A two-helix minibinder against a DUF6892 protein

The surface covered by the binder, on a DUF6892 domain-containing protein from Gammaproteobacteria, is built largely of loops in which aromatic side chains lie among acidic ones.

Target sequence: MDNNLKLLALGSLYDDDSEIKKQIDAIDEQNLDELVFGENPKYEWFDCIPEIEKQLLAINITDKQFEKITLLSGECCKTHHLIMPNWDGEGDEFAIKSFSGVEIMVNLKELEFLDFTSAKDIERLFELGIEEIDEYCGLSDDHKRVFIDMGVKVS

Starting binder, 63 residues: NYILDAYKNRLQNKDNMYEAILAEGPGSPKAIKRLKQLSKSRSDVEKRLDRYEAKELKRELRQ

Co-folded model of the target and the binder:
């Protein structure tokens, strides 16, 4: 699974799964944002914190947990803001490079505030039961047309 | 709405960072770099908020 796709999945489960929330909160409680804002910072204000990213990506997601995911959203995504405390929503730091493995989210219905501009395998989404995709995700006009013809709301 | 509150907090944090740069002295190469990054970051947060509000309005109009 693409690393940024996994971070979005964890972000979705933060709201909907108590075991995932507990593990993410344990990482948050380490106060690693001191590496940016502390007295002796290791990173610049607008840097990602790789130590947080590494721990988040080490979290295991079960098949039953993947089945809970109906929405992937870049809006107020907990994992994004932990990794990059000054995340502004517009950089490519969390852009999806591949949708390989997305099919494990068998109940995925909506994608919003995501960046697909660098993904070369968007057609993997055609086989899912997607109901809505945000118009700002970087879909080509051709891909928008395919989704609309399938009955997917592009808005 | 906790998402709108999150945007307010992010914008306030940008304003606080700006004031911290001014208090330390805005003329150094480091301060100039930070002001440029901060100005872009603030603009991007406002753009994202505008997109969020537009999307929520569309959802309300649909029912």
């Amino acid at each position: 699974m693409d690393n940024n796709l996994k971070l979005l999945a964890l972000g979705s489960l933060y709201d909907d799964d108590s075991e995932i929330k507990k593990q993410i909160d344990a990482i948050d409680e380490q106060n690693l944002d001191e590496l940016v804002f502390g007295e002796n910072p290791k990173y610049e204000w607008f840097d990602c914190i790789p130590e947080i990213e590494k721990q988040l990506l080490a979290i295991n997601i079960t098949d039953k947990q993947f089945e809970k995911i109906t929405l992937l959203s870049g809006e107020c995504c907990k994992t994004h803001h932990l990794i990059m405390p000054n995340w502004d929503g517009e950089g490519d730091e969390f852009a999806i490079k591949s949708f390989s493995g997305v099919e494990i989210m068998v109940n995925l219905k909506e994608l919003e505030f995501l960046d697909f501009t660098s993904a070369k395998d968007i057609e993997r989404l055609f086989e899912l039961g997607i109901e809505e995709i945000d118009e700002y995700c970087g879909l080509s006009d051709d891909h928008k047309r395919v989704f609309i013809d399938m009955g997917v709301k592009v808005s | 709405n906790y998402i709108l509150d999150a945007y307010k907090n992010r914008l306030q944090n940008k304003d606080n960072m700006y004031e911290a740069i001014l208090a330390e002295g805005p003329g150094s190469p480091k301060a100039i770099k930070r002001l440029k990054q901060l100005s872009k970051s603030r603009s991007d947060v406002e753009k994202r908020l505008d997109r969020y509000e537009a999307k929520e309005l569309k959802r309300e109009l649909r029912q």

Binder helix 1 runs past target E75, C76, H81 and N86 to W45. Helix 2 returns from target W45 and F46, crosses the loop from D88 to E90, and continues over E112 and F113. All structures and binding effects described here come from computation, not experiment. Each mutant is made from, and compared with, the best design so far, called the incumbent.

(1) M17->Q replaces a helix 1 methionine that rests against target W45 and N86. Predicted binding is much weaker, and M17 stays. The mutant has no reliable bound structure, so its contacts cannot explain the loss.

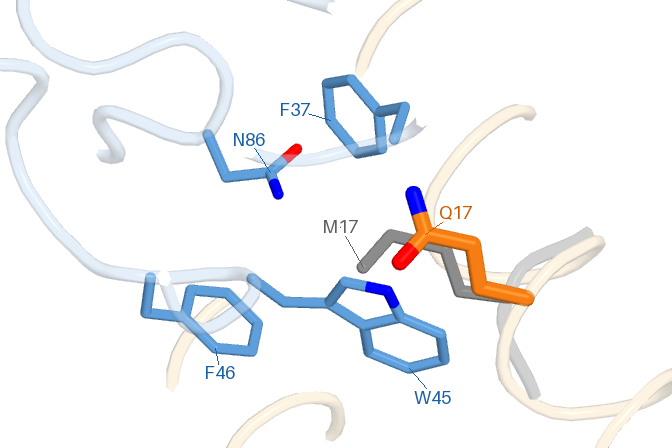
M17->Q, laid onto the earlier design's pose, with the old side chain in gray, the new one in orange, and target F37, W45, F46 and N86 in blue. Each close-up shows one of several predicted models, with close polar atoms joined by dashes; only those that persist from model to model count as bonds in the text.

(2) K14->F alters a helix 1 lysine that only grazes target F46 and N86. Predicted binding is about the same, and the incumbent stands. The ring settles against both residues, but contacts elsewhere are both gained and lost, perhaps cancelling out.

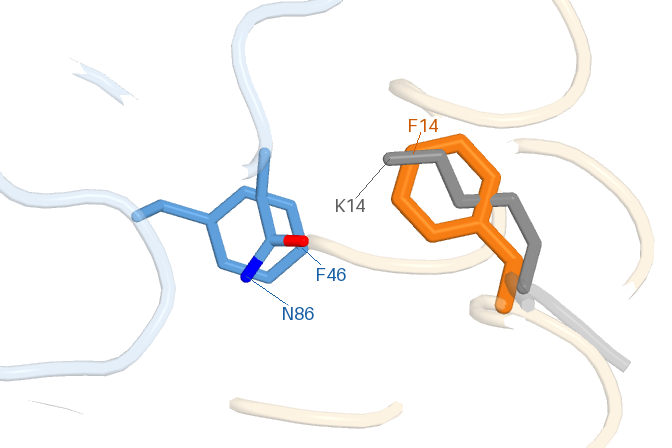
K14->F beside target F46 and N86.

(3) R34->K exchanges the helix 2 arginine lying on target W45 for another cation. This is predicted to weaken binding and is dropped. No dependable pose emerges, but the result suggests that positive charge alone cannot replace arginine's flat guanidinium group.

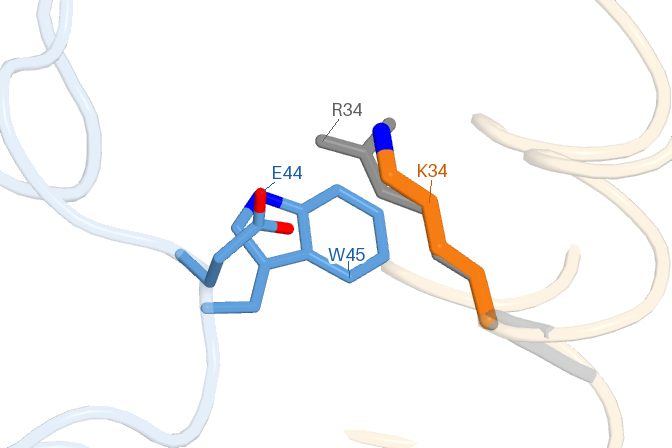
R34->K near target E44 and W45.

(4) K55->T shortens a helix 2 lysine that lies against target E112 and F113 and forms a salt bridge with the former. Predicted binding is far weaker, so K55 remains. The mutant cannot be placed with confidence; plausibly, a short neutral side chain lacks the reach and charge for this acidic patch.

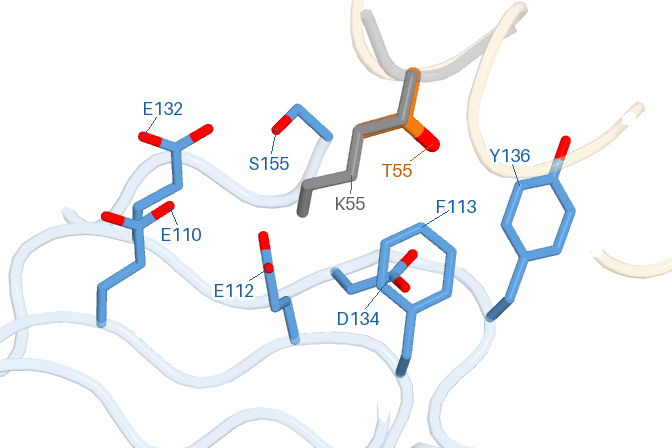
K55->T among target E110, E112, F113 and D134.

(5) R34->G removes the binder side chain that covers target W45. Predicted binding is weaker, and arginine is kept. Glycine scarcely reaches target W45 or F46, and new contacts elsewhere, including binder E24 against W45, do not compensate. Lost stacking and a more flexible helix may both contribute.

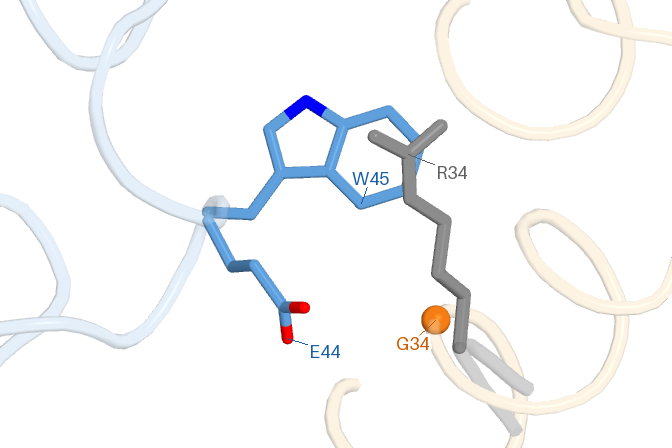
R34->G near target E44 and W45.

(6) M17->Q/S41->A/D44->N changes both helices. Binder M17 touches target W45 and N86, binder S41 touches target F46, and binder D44 lies against target D88 and E90, close to the like charge of D88. Together the mutations are predicted to strengthen binding, and this mutant becomes the incumbent. Q17 still meets target W45, A41 meets target F46 and D88, and N44 hydrogen-bonds to D88. Trading repulsion for a hydrogen bond is an attractive explanation, but no single mutation can be credited. M17->Q, damaging alone, is evidently tolerated in this company.

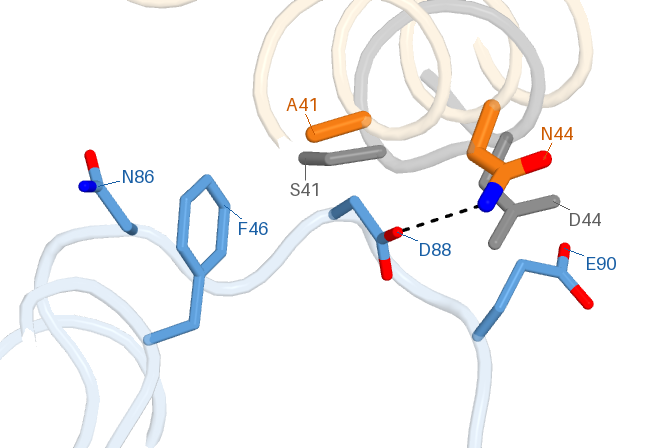
S41->A/D44->N with target F46, N86, D88 and E90.

(7) Y52->W enlarges a helix 2 ring that leans on target F113. Predicted binding is essentially unchanged, and tyrosine stays. Tryptophan finds the same partner and no other, so its extra surface appears unused.

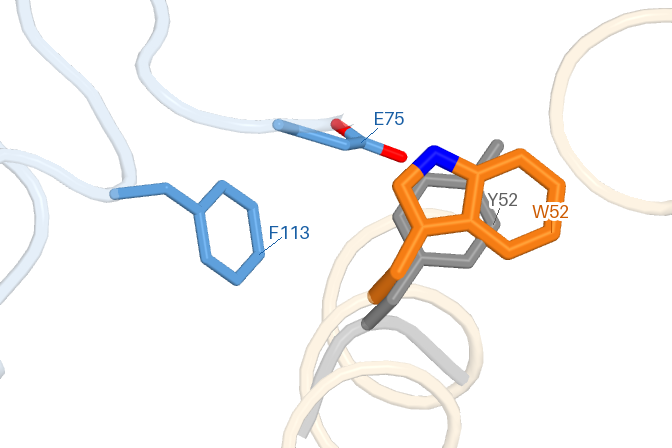
Y52->W beside target E75 and F113.

(8) K14->F is made in the new incumbent, where the lysine hydrogen-bonds to target N86. Predicted binding is stronger, and F14 is carried forward. The ring lies against target F46 and N86, probably burying more nonpolar surface. It has the same partners in mutant 2, so the benefit seems to depend on the surrounding sequence.

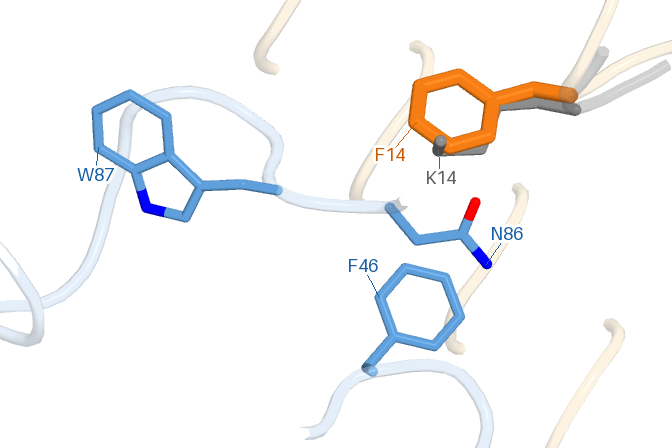
K14->F with target F46, N86 and W87.

(9) R34->W puts an indole where the binder's arginine meets target W45. The exchange is predicted to weaken binding and is not kept. Tryptophan still touches W45, which suggests that a flat face without a charge is insufficient: arginine can offer both stacking and a cation–π attraction.

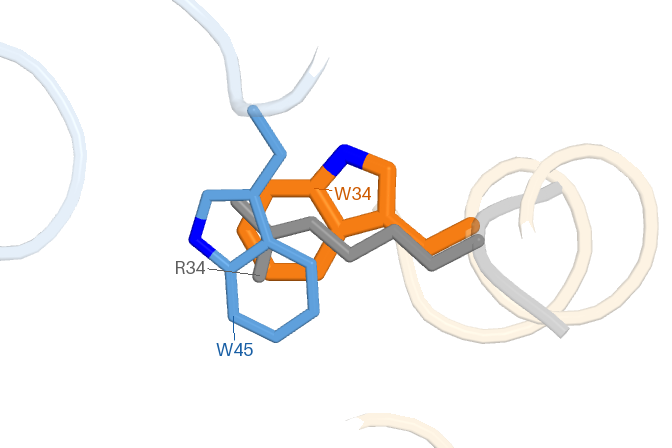
R34->W against target W45.

(10) R10->H replaces a helix 1 arginine that touches target H81 and hydrogen-bonds to the backbone of target W87. Predicted binding holds level, and R10 is retained. Histidine preserves both interactions and also reaches target N86, which may explain the tolerance, although binder R48 loses its salt bridge to target E75.

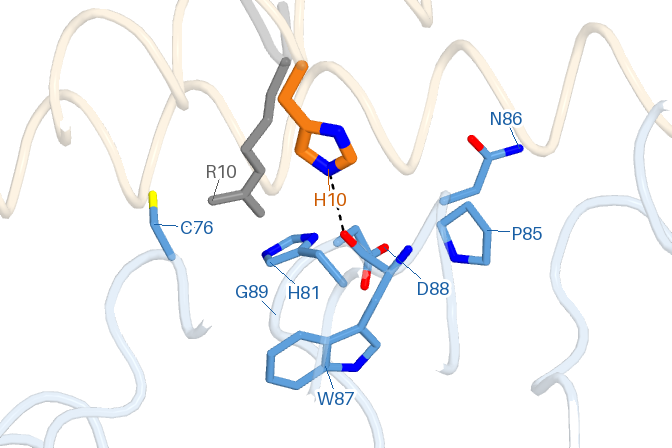
R10->H among target C76, H81, N86 and W87.

(11) K40->N neutralizes a helix 2 lysine in only glancing contact with target D88. There is no appreciable change in predicted binding, and the incumbent stays. Asparagine is just as marginal a partner, so this position probably contributes little.

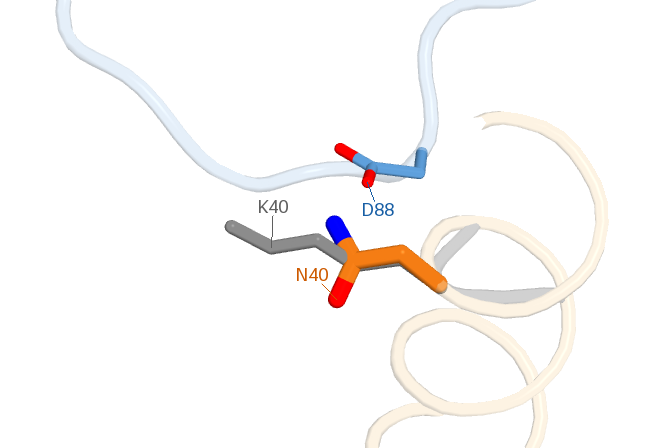
K40->N near target D88.

(12) R34->Y/A41->I/Y52->W alters helix 2 where the arginine touches target W45, the alanine target F46 and D88, and the tyrosine target F113. Predicted binding is weaker, and all three mutations are discarded. Binder Y34 lies against target W45 and F46 and hydrogen-bonds to target E44 and the W45 backbone, while binder I41 and W52 keep their predecessors' partners. The added contacts do not explain the result. Since Y52->W alone is neutral in an earlier background, loss of the arginine or crowding by isoleucine seems the likelier cause.

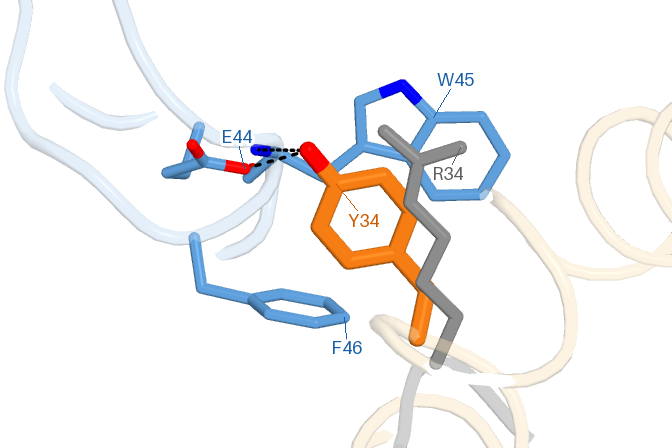
R34->Y with target E44, W45 and F46.

(13) R48->Y replaces a helix 2 arginine that forms a salt bridge with target E75 and rests on target G89, hydrogen-bonding to its backbone. The mutation is predicted to strengthen binding and enters the incumbent. Tyrosine lies across target G89, E90 and F113 and hydrogen-bonds to E90. Binder K47 gains a salt bridge to E90, while binder Y52 and K55 leave F113. The ring probably suits the exposed backbone at the glycine, with its hydroxyl serving the neighboring carboxylate.

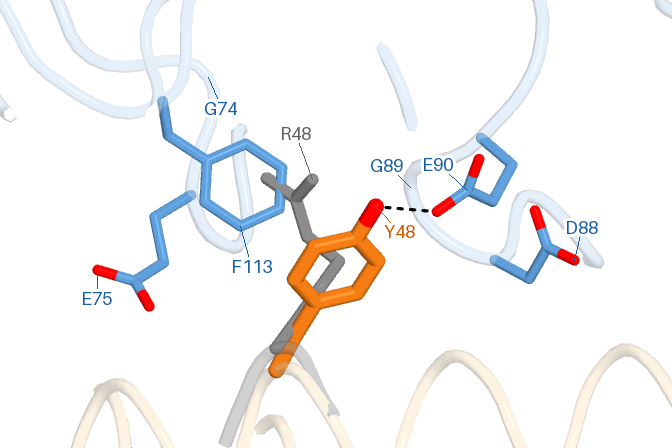
R48->Y among target E75, G89, E90 and F113.

(14) R62->S removes a positive charge at the end of helix 2, close to that of target K153. Predicted binding is much the same, so R62 stays. Serine makes no lasting contact, and any repulsion relieved is presumably small.

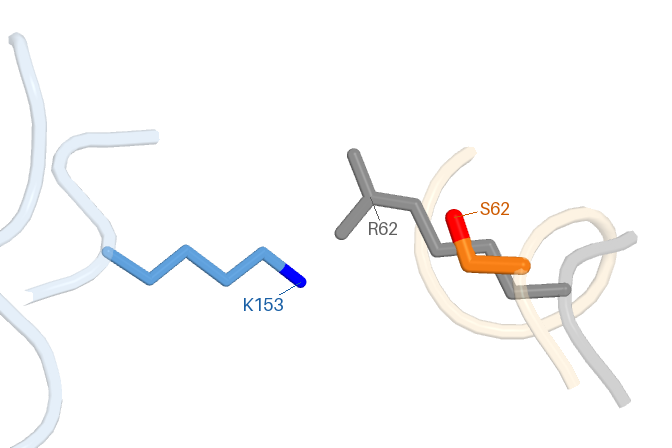
R62->S near target K153.

(15) R34->F substitutes a phenyl ring for the binder arginine on target W45. Predicted binding is weaker, leaving the incumbent in place. The ring still meets W45, and binder K33 gains a salt bridge to target E44. Again, a neutral ring seems a poor substitute for a planar cation.

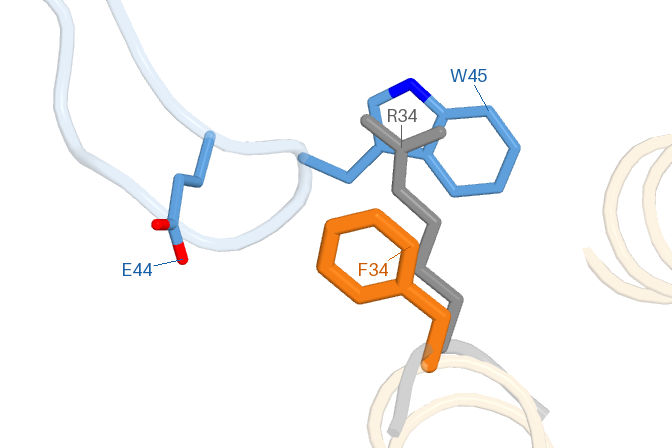
R34->F near target E44 and W45.

(16) R62->L places a hydrophobic side chain where the binder's arginine approaches target K153. The predicted effect on binding is negligible, and the mutation is not adopted. Like serine, leucine finds no steady partner, suggesting that this position lies outside the working interface.

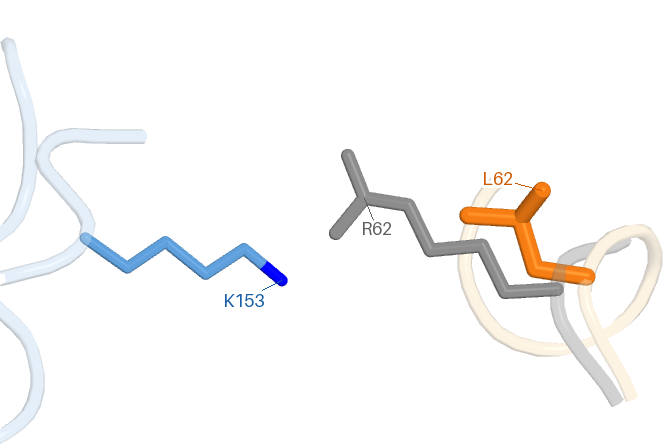
R62->L near target K153.

(17) N9->D/Q17->M/Y48->R joins two reversions to a change at binder N9, which has no steady target contact. The glutamine touches target W45 and hydrogen-bonds to target N86; the tyrosine covers target G89, E90 and F113. The combination is predicted to weaken binding and is set aside. Binder D9 finds no partner, M17 keeps only target W45, and R48 returns to target E75 and G89. The hydrogen bonds to N86 and E90 disappear, as does the salt bridge from binder K47. Mutant 13 points to the lost tyrosine as a likely cause, though the other mutations may contribute.

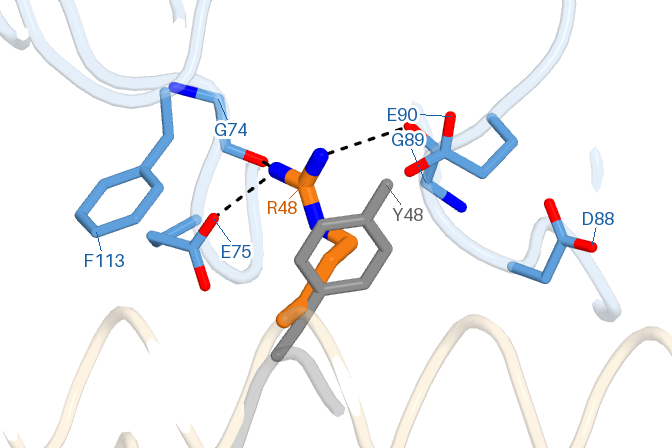
Y48->R among target E75, G89, E90 and F113.

The best design overall is mutant 13, which carries K14->F/M17->Q/S41->A/D44->N/R48->Y. Its predicted binding is far stronger than that of the starting binder, and its interface is modelled with confidence.

Final binder: NYILDAYKNRLQNFDNQYEAILAEGPGSPKAIKRLKQLSKARSNVEKYLDRYEAKELKRELRQ

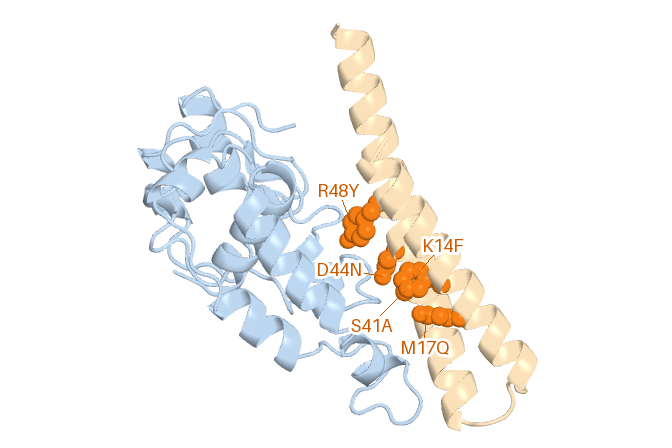
The final complex, with the target in pale blue, the binder in pale orange, and side chains that differ from the start as orange spheres.

At the target's W45 and F46, the predictions favor arginine at binder position 34 and, in the later background, phenylalanine at 14, beside target N86. Over the target's acidic loop they favor tyrosine at binder position 48, spanning G89, E90 and F113. A small alanine at 41 and a neutral asparagine at 44, both facing target D88, are favored as a set with glutamine at 17. Binder position 55 appears to need a long cation for the carboxylates around target E112. Positions 10, 40, 52 and 62 tolerate the substitutions tried, without predicted gain. The predictions argue against replacing binder R34 with lysine, glycine or an aromatic residue, against shortening K55 to threonine, and against introducing Q17 alone into the starting sequence.